The starting design was a 116-residue nanobody directed at a PAP2 superfamily protein from Giesbergeria. All structures and effects on binding described here were computed, and none was measured in the laboratory.

Target sequence: MASHHRILAAATVAFTALSASALAQAGCITTGFTPTLPAPPADDWADAQRLKLMQELRTPERVAAIRAEEYDPTPKFWAAAGLQAKDHPELERQITVAQKEAEKITLILKDFYARKRPNTADSSLSTVVSVPWHASYPSGHATQSMLTAFVLGAAVPSAAPALKHLAIDVAHGREIAGLHYASDTQAGFELARQIWDALDAACKPKALPKYHIAEFERDALPQIFQP

Starting nanobody, numbered sequentially rather than by an antibody scheme: QVQLQESGGGLVQPGGSLRLSCAASGDISAVQAQGWYRQSPGKQRELVATIGRRGGTDHVYSVKGRFTISRENAKNAWYLQMNSLKPEDTGVYYCHAGISIWVRSWGQGTQVTVSS

Computed backbone of the complex, before any changes:
């Protein structure tokens, strides 16, 4: 009779499986990942000189584009990939996860280095958008935009070059806007690469089937050749 | 969801002082930094001052030496002491809670008017 109490442990297996499922929700970044970035330059002078030259790129059209990218440029990346987020909920989730991992790491680094924004360090540098609350180094737009380009580029390899160019353009827009030094941008791109390499393969998308859209249009054409 | 309420705005003569207060409530555990922005007529909302998670402060150049941000974590409150006020400081002042790189929370704003 006492040995029948051990069979009740089989019902506990379902609860154990639920506990194991909760443990499987661990983060997407390799355990022990530590970014290997250079410290920001000890002296801002060279970066500031370059930034003064970048201010000459403030055409009305460029400034308007920069303002449109101020908060979240992700919709531009979906468009550059030729996709709509509503049609790809798993890919959207994978982008969100990657962006959240990048955000955590980037904000820690910003708080640690505490690099002052260009316009707080040099009164001759102006801005054309509002200055964010977080520190200058590394650039958050550079990190998150390049990482978003990597995720979407994995899903749509034919769009990867255009996505990378868009990420570079978004990041350089922040320099033109007076918010970031070039060294902030370069560190952001390198951080994005390191984060991408550290993402678990399960958190990265597989390439989407390349023939989906063309086959829908091709199927519509046979109606002309049928009775 | 973080709710923010500003107080302490008003009309003051050039050279005068004001102290703005921000009270935070709701899901305050998501807040990583506290700050103040302002919006002058016809201009975009601009950062005035911020306190980071580790207590470091930063102030925009035009207010350095005149404005001081501080906070009282036990009360979920932060403040902007504004001294030596100038007419160009006129605007609506918003307290701000930094949540993420993209996500922020704002108060409704308090008017500061500096005029003779």
């Amino acid at each position: 009779m006492a040995s029948h109490h051990r069979i009740l442990a089989a019902a506990t297996v379902a609860f154990t499986a639920l506990s194991a499922s909760a443990l499987a929700q661990a983060g997407c970044i390799t355990t022990g990942f530590t970014p290997t970035l250079p410290a920001p330059p000890a002296d801002d002078w060279a970066d500031a000189q370059r930034l003064k030259l970048m201010q000459e790129l403030r055409t009305p059209e460029r400034v308007a584009a920069i303002r449109a990218e101020e908060y979240d440029p992700t919709p531009k990346f979906w468009a550059a990939a030729g996709l709509q987020a509503k049609d790809h909920p798993e890919l959207e989730r994978q982008i969100t996860v990657a962006q959240k991992e990048a955000e955590k790491i980037t904000l820690i680094l910003k708080d640690f280095y505490a690099r002052k924004r260009p316009n707080t360090a040099d009164s001759s540098l102006s801005t054309v958008v509002s200055v964010p609350w977080h520190a200058s180094y590394p650039s958050g737009h550079a990190t998150q935009s390049m990482l978003t380009a990597f995720v979407l580029g994995a899903a749509v390899p034919s769009a990867a070059p255009a996505l990378k160019h868009l990420a570079i353009d978004v990041a350089h827009g922040r320099e033109i806007a007076g918010l970031h030094y070039a060294s902030d941008t370069q560190a952001g791109f390198e951080l994005a690469r390191q984060i991408w390499d550290a993402l678990d393969a399960a958190c990265k998308p597989k390439a989407l089937p390349k023939y989906h859209i063309a086959e829908f249009e091709r199927d519509a054409l046979p109606q002309i050749f049928q009775p | 969801q973080v709710q923010l309420q500003e107080s302490g705005g008003g009309l003051v003569q050039p050279g005068g002082s004001l102290r703005l207060s921000c009270a935070a409530s709701g899901d305050i555990s998501a807040v990583q930094a506290q700050g103040w922005y302002r919006q002058s007529p016809g201009k975009q909302r601009e950062l005035v001052a911020t306190i980071g998670r580790r207590g470091g402060t930063d102030h925009v150049y035009s207010v350095k030496g005149r404005f001081t941000i501080s906070r009282e974590n036990a009360k979920n409150a932060w403040y902007l002491q504004m001294n030596s006020l100038k007419p160009e400081d006129t605007g609506v002042y918003y307290c701000h809670a930094g949540i993420s790189i993209w996500v922020r929370s704002w108060g409704q704003g308090t008017q500061v008017t500096v005029s003779s």

The nanobody sat across a target loop and the neighboring helices. Its Gln32, Ala33 and His96 packed around the loop's Trp133, while its Tyr37 and Ser100 hydrogen-bonded to that loop. In CDR3, Ile101 lay against the target's Glu103, Thr106, Leu107 and His134, and Trp102 reached toward the target's Tyr71. In CDR2, Arg54 and Asp58 formed salt bridges with the target's Asp111 and Lys116, respectively. This design was the first reference, the running best against which swaps were compared.

## Design 1: His59Asn/Ser100Lys

His59Asn/Ser100Lys ranked worse than the reference. In CDR2, His59 had only grazed the target's Thr120, whereas Ser100 in CDR3 had made a backbone hydrogen bond to the target's Trp133. The variant could not be placed reliably. A long lysine may have crowded the loop, but either swap could have been responsible.

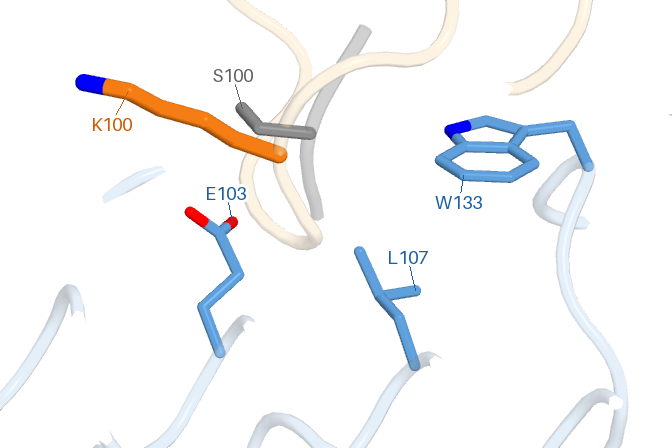
Ser100Lys near the target's Glu103, Leu107 and Trp133, with the old side chain gray, the new one orange and target residues blue. Dashes in these pictures mark polar contacts in a single prediction; the discussion ignores those that don't recur across predictions.

## Design 2: Arg54Leu/Arg104Ile

With Arg54Leu/Arg104Ile, the modelled interface deteriorated. Leucine could not reproduce Arg54's salt bridge to the target's Asp111, and Arg104 in CDR3 had been in slight contact with the target's Tyr71, Pro132 and Trp133. No dependable pose emerged to show which replacement mattered.

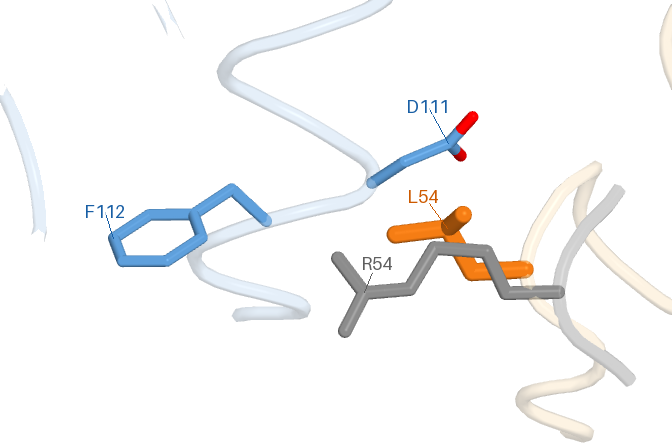
Arg54Leu beside the target's Asp111 and Phe112.

## Design 3: Arg53Lys

Arg53Lys left the ranking essentially unchanged. This CDR2 arginine had brushed the target's Asp111, and the lysine hydrogen-bonded to it through the backbone. The swap kept the positive charge and brought no clear benefit, so the reference stood.

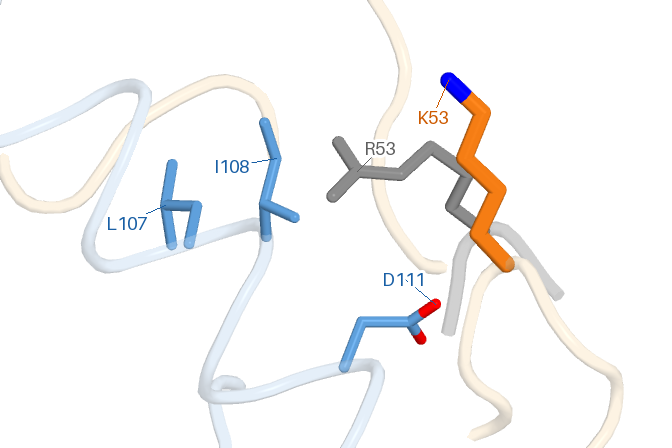
Arg53Lys with the target's Leu107, Ile108 and Asp111.

## Design 4: Arg54Tyr/Gly98Asn

Arg54Tyr/Gly98Asn was predicted to bind more weakly, and its placement was uncertain. Tyrosine removed the charge facing the target's Asp111, while asparagine added a side chain where CDR3's Gly98 had skimmed the target's Trp133. Lost attraction and crowding were both plausible causes.

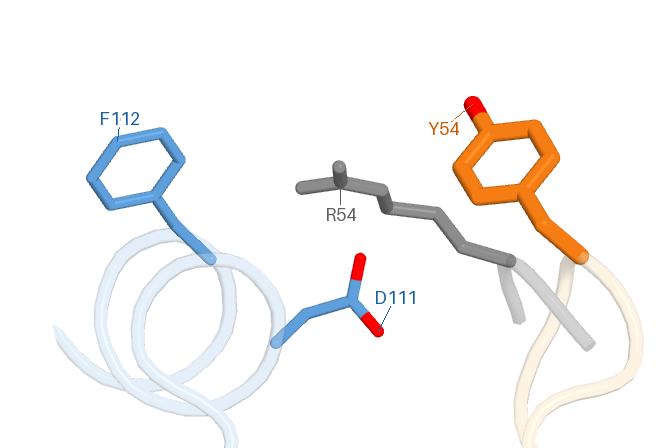
Arg54Tyr near the target's Asp111 and Phe112, with the variant laid onto the earlier design's pose.

## Design 5: Trp102Asp/Arg104Ser

Trp102Asp/Arg104Ser ranked better and became the reference. Trp102 had packed against the target's Tyr71, Asp72, Pro73, His141 and Gln144, yet the aspartate only grazed the target's Glu103. Ser104 kept a faint contact with the target's Trp133.

The binder's Ile101 exchanged contact with the target's Thr106 for Lys110, and the salt bridges from the binder's Arg54 and Asp58 disappeared. These contacts did not readily explain the gain. Shedding large side chains may have let CDR3 settle more comfortably, but neither swap was tested alone.

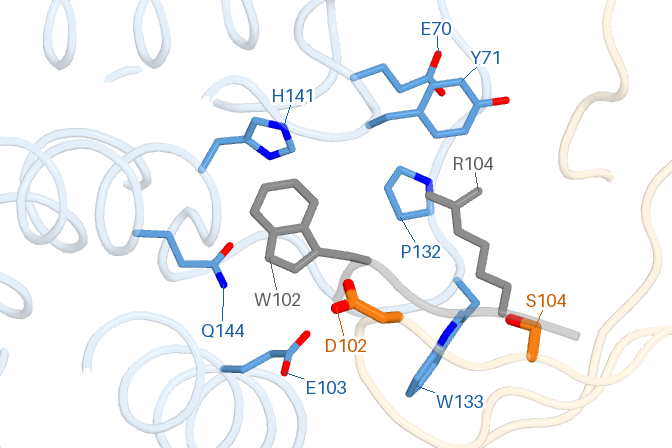
Trp102Asp/Arg104Ser with target residues including Tyr71, Glu103, Trp133 and Gln144.

## Design 6: Gly98Ser/Asp102Asn

Gly98Ser/Asp102Asn was expected to be a much weaker binder. Both CDR3 positions had made only light contact, Gly98 with the target's Trp133 and Asp102 with its Glu103. The variant had no trustworthy pose. Removing a negative charge near a glutamate would ordinarily seem harmless, which cast suspicion on the serine without proving it responsible.

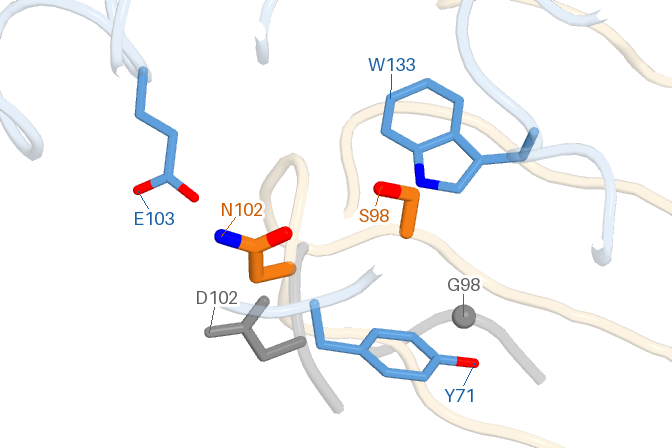
Gly98Ser/Asp102Asn near the target's Tyr71, Glu103 and Trp133.

## Design 7: Ile101Val/Ser104Gly

Ile101Val/Ser104Gly ranked about level with the reference and was not kept. The shorter valine still packed against the target's Glu103, Leu107 and His134 and made a backbone hydrogen bond to that glutamate, but no longer reached Lys110. Gly104 had no persistent target contact. The small losses and the added bond may have balanced out.

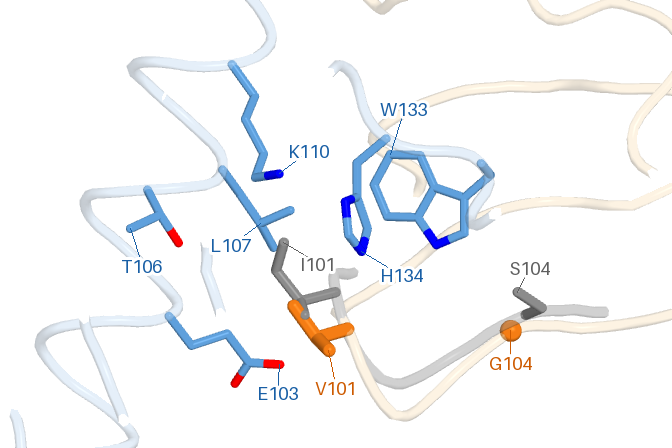
Ile101Val/Ser104Gly with target residues including Glu103, Leu107, Lys110 and Trp133.

## Design 8: Arg53Lys/Gly98Arg

The modelled interface deteriorated sharply with Arg53Lys/Gly98Arg, and no convincing pose was found. Arg53 had lightly touched the target's Asp111, and Gly98 its Trp133. Since Arg53Lys alone had been neutral in the starting design, the likelier cause was the long, charged arginine beside the tryptophan.

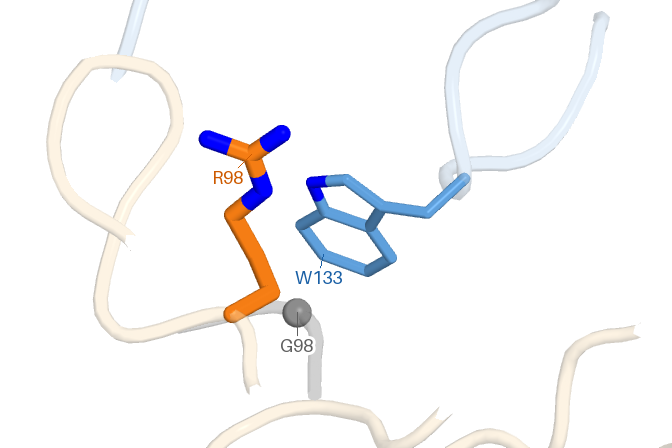
Gly98Arg next to the target's Trp133.

## Design 9: Ile101Leu

Ile101Leu was predicted to bind more tightly and became the reference. Leucine preserved the packing against the target's Glu103, Leu107, Lys110 and His134, and added backbone hydrogen bonds to that glutamate and histidine. The binder's Thr50 also came to rest on the target's Trp133. Leucine is the same size as isoleucine but branches farther from the backbone, which may have let the main chain approach more favorably.

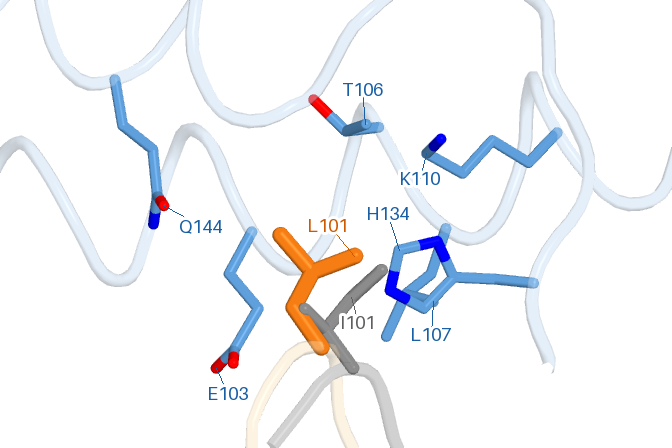
Ile101Leu among target residues including Glu103, Leu107, Lys110 and His134.

## Design 10: Gln32Phe/His96Tyr

Gln32Phe/His96Tyr made little difference to the ranking and was set aside. In CDR1, phenylalanine extended the glutamine's contact with the target's Trp133 to Leu107 and Asp111. In CDR3, tyrosine packed on that tryptophan as histidine had. However, the binder's Thr50 lost its packing there, and its Ser100 lost a hydrogen bond to the target's Glu103, perhaps offsetting the added surface.

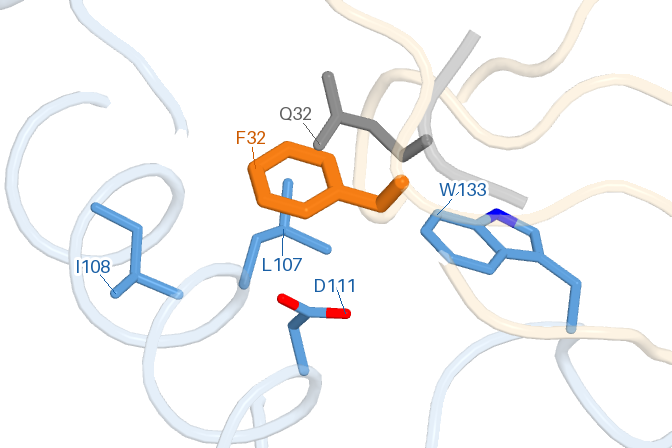
Gln32Phe with the target's Leu107, Ile108, Asp111 and Trp133.

## Design 11: His96Trp

His96Trp ranked far worse. The histidine had rested against the target's Trp133, but with tryptophan the nanobody had no reliable placement. Because tyrosine had been tolerated in the previous design, the site seemed to accommodate a single ring but not a broader fused one.

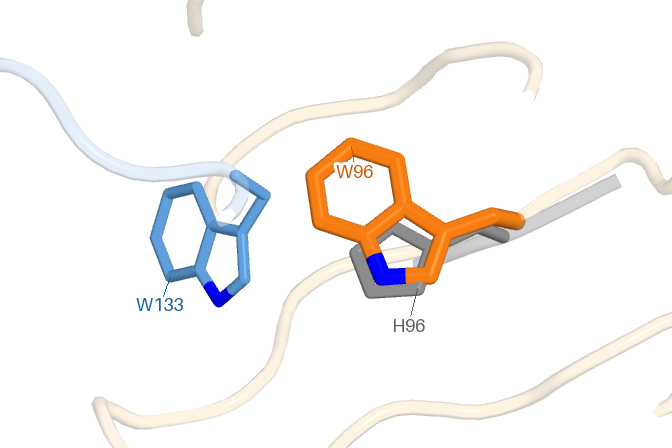
His96Trp beside the target's Trp133.

## Design 12: Val103Asp

With Val103Asp, the modelled interface was about as good as before, and the reference stayed. Both side chains at this CDR3 position only brushed the target's Trp133. A close approach of like charges between the binder's Asp102 and the target's Glu103 disappeared, without evident benefit.

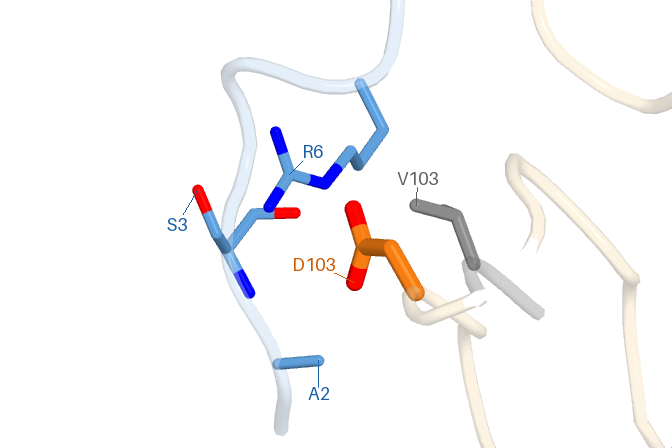
Val103Asp shown with the target's Ala2, Ser3 and Arg6.

## Design 13: Arg53Gln/Gly98Ala

Arg53Gln/Gly98Ala was expected to bind about as well as the reference and was not adopted. Arg53, by then salt-bridged to the target's Asp111, gave way to a glutamine that bonded to it through the backbone. Ala98 packed on the target's Trp133, and the binder's Asp58 gained a hydrogen bond to the backbone of the target's Arg117.

In exchange, the binder's Gln32 left the tryptophan and its Tyr37 lost its bonds to the target's Val131 and Trp133. A methyl group apparently fitted at position 98, though perhaps by displacing its neighbors.

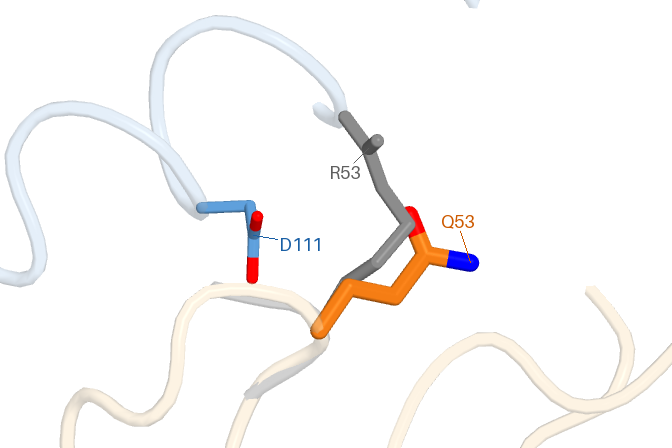
Arg53Gln near the target's Asp111, with the old binder laid onto the new pose.

## Design 14: Gly98Trp

Gly98Trp was predicted to bind far more weakly. Glycine had just touched the target's Trp133, and the variant yielded no credible pose. This lone swap supported the inference from earlier pairs that position 98 had little room for anything beyond alanine.

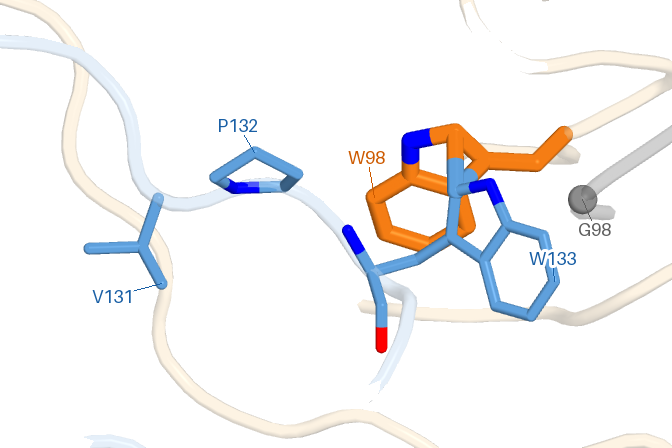
Gly98Trp by the target's Val131, Pro132 and Trp133.

## Design 15: Gly52Leu/Ser100Gly

Gly52Leu/Ser100Gly greatly improved the modelled interface and became the reference. In CDR2, Gly52 had made no lasting contact, whereas leucine packed against the target's Asp111, Ala114 and Trp133. Gly100 gave up serine's hydrogen bond to the target's Glu103 but kept the backbone bond to Trp133.

The binder's Thr50 switched from packing on that tryptophan to bonding with its backbone. The binder's Arg54 and Asp58 gained hydrogen bonds involving the target's Asp111 and Arg117, respectively, and its Asp102 no longer lay close to the target's Glu103. Leucine plausibly filled a gap while glycine eased the fit, although their contributions were not separated.

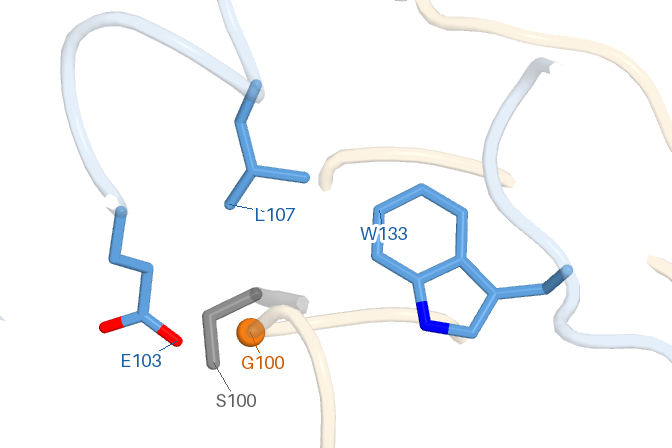
Ser100Gly near the target's Glu103, Leu107 and Trp133.

## What the target wants

The best design overall carried Gly52Leu/Ser100Gly/Ile101Leu/Trp102Asp/Arg104Ser. It ranked far better than the start, with a confidently predicted interface.

Final sequence: QVQLQESGGGLVQPGGSLRLSCAASGDISAVQAQGWYRQSPGKQRELVATILRRGGTDHVYSVKGRFTISRENAKNAWYLQMNSLKPEDTGVYYCHAGIGLDVSSWGQGTQVTVSS

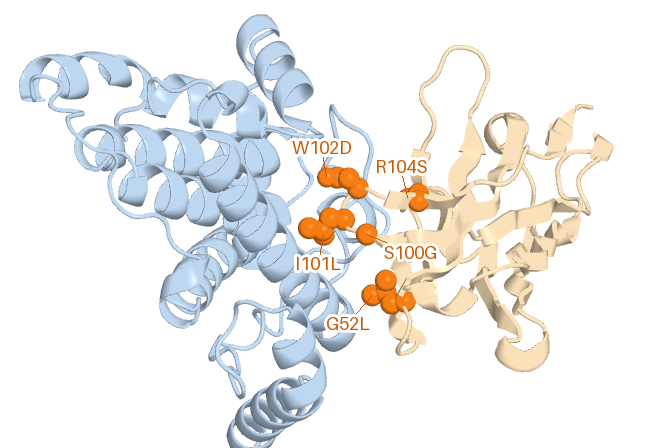
The whole final complex, with the target pale blue, the binder pale orange and side chains that differ from the start as orange spheres.

The predictions favor a binder that fits closely around the target's Trp133. The binder's Gln32, Ala33, Leu52 and His96 supplied the packing, while Tyr37, Thr50 and Gly100 supplied hydrogen bonds. Leucine was the preferred side chain at binder position 101, against the target's Glu103, Leu107, Lys110 and His134. Leucine at 52 with glycine at 100, and aspartate at 102 with serine at 104, were favored as pairs.

Near the target's Asp111, the final design relied on backbone bonds from Arg53 and Arg54 rather than salt bridges. Position 53 tolerated lysine or glutamine, while arginine remained the safer choice at 54. The binder's Thr57, Asp58, Tyr61 and Lys64 extended the interface along the target's Lys116 to Ser123.

The predictions argue against crowding the target's tryptophan: avoid anything larger than alanine at binder position 98, tryptophan at 96 and, less certainly, lysine at 100.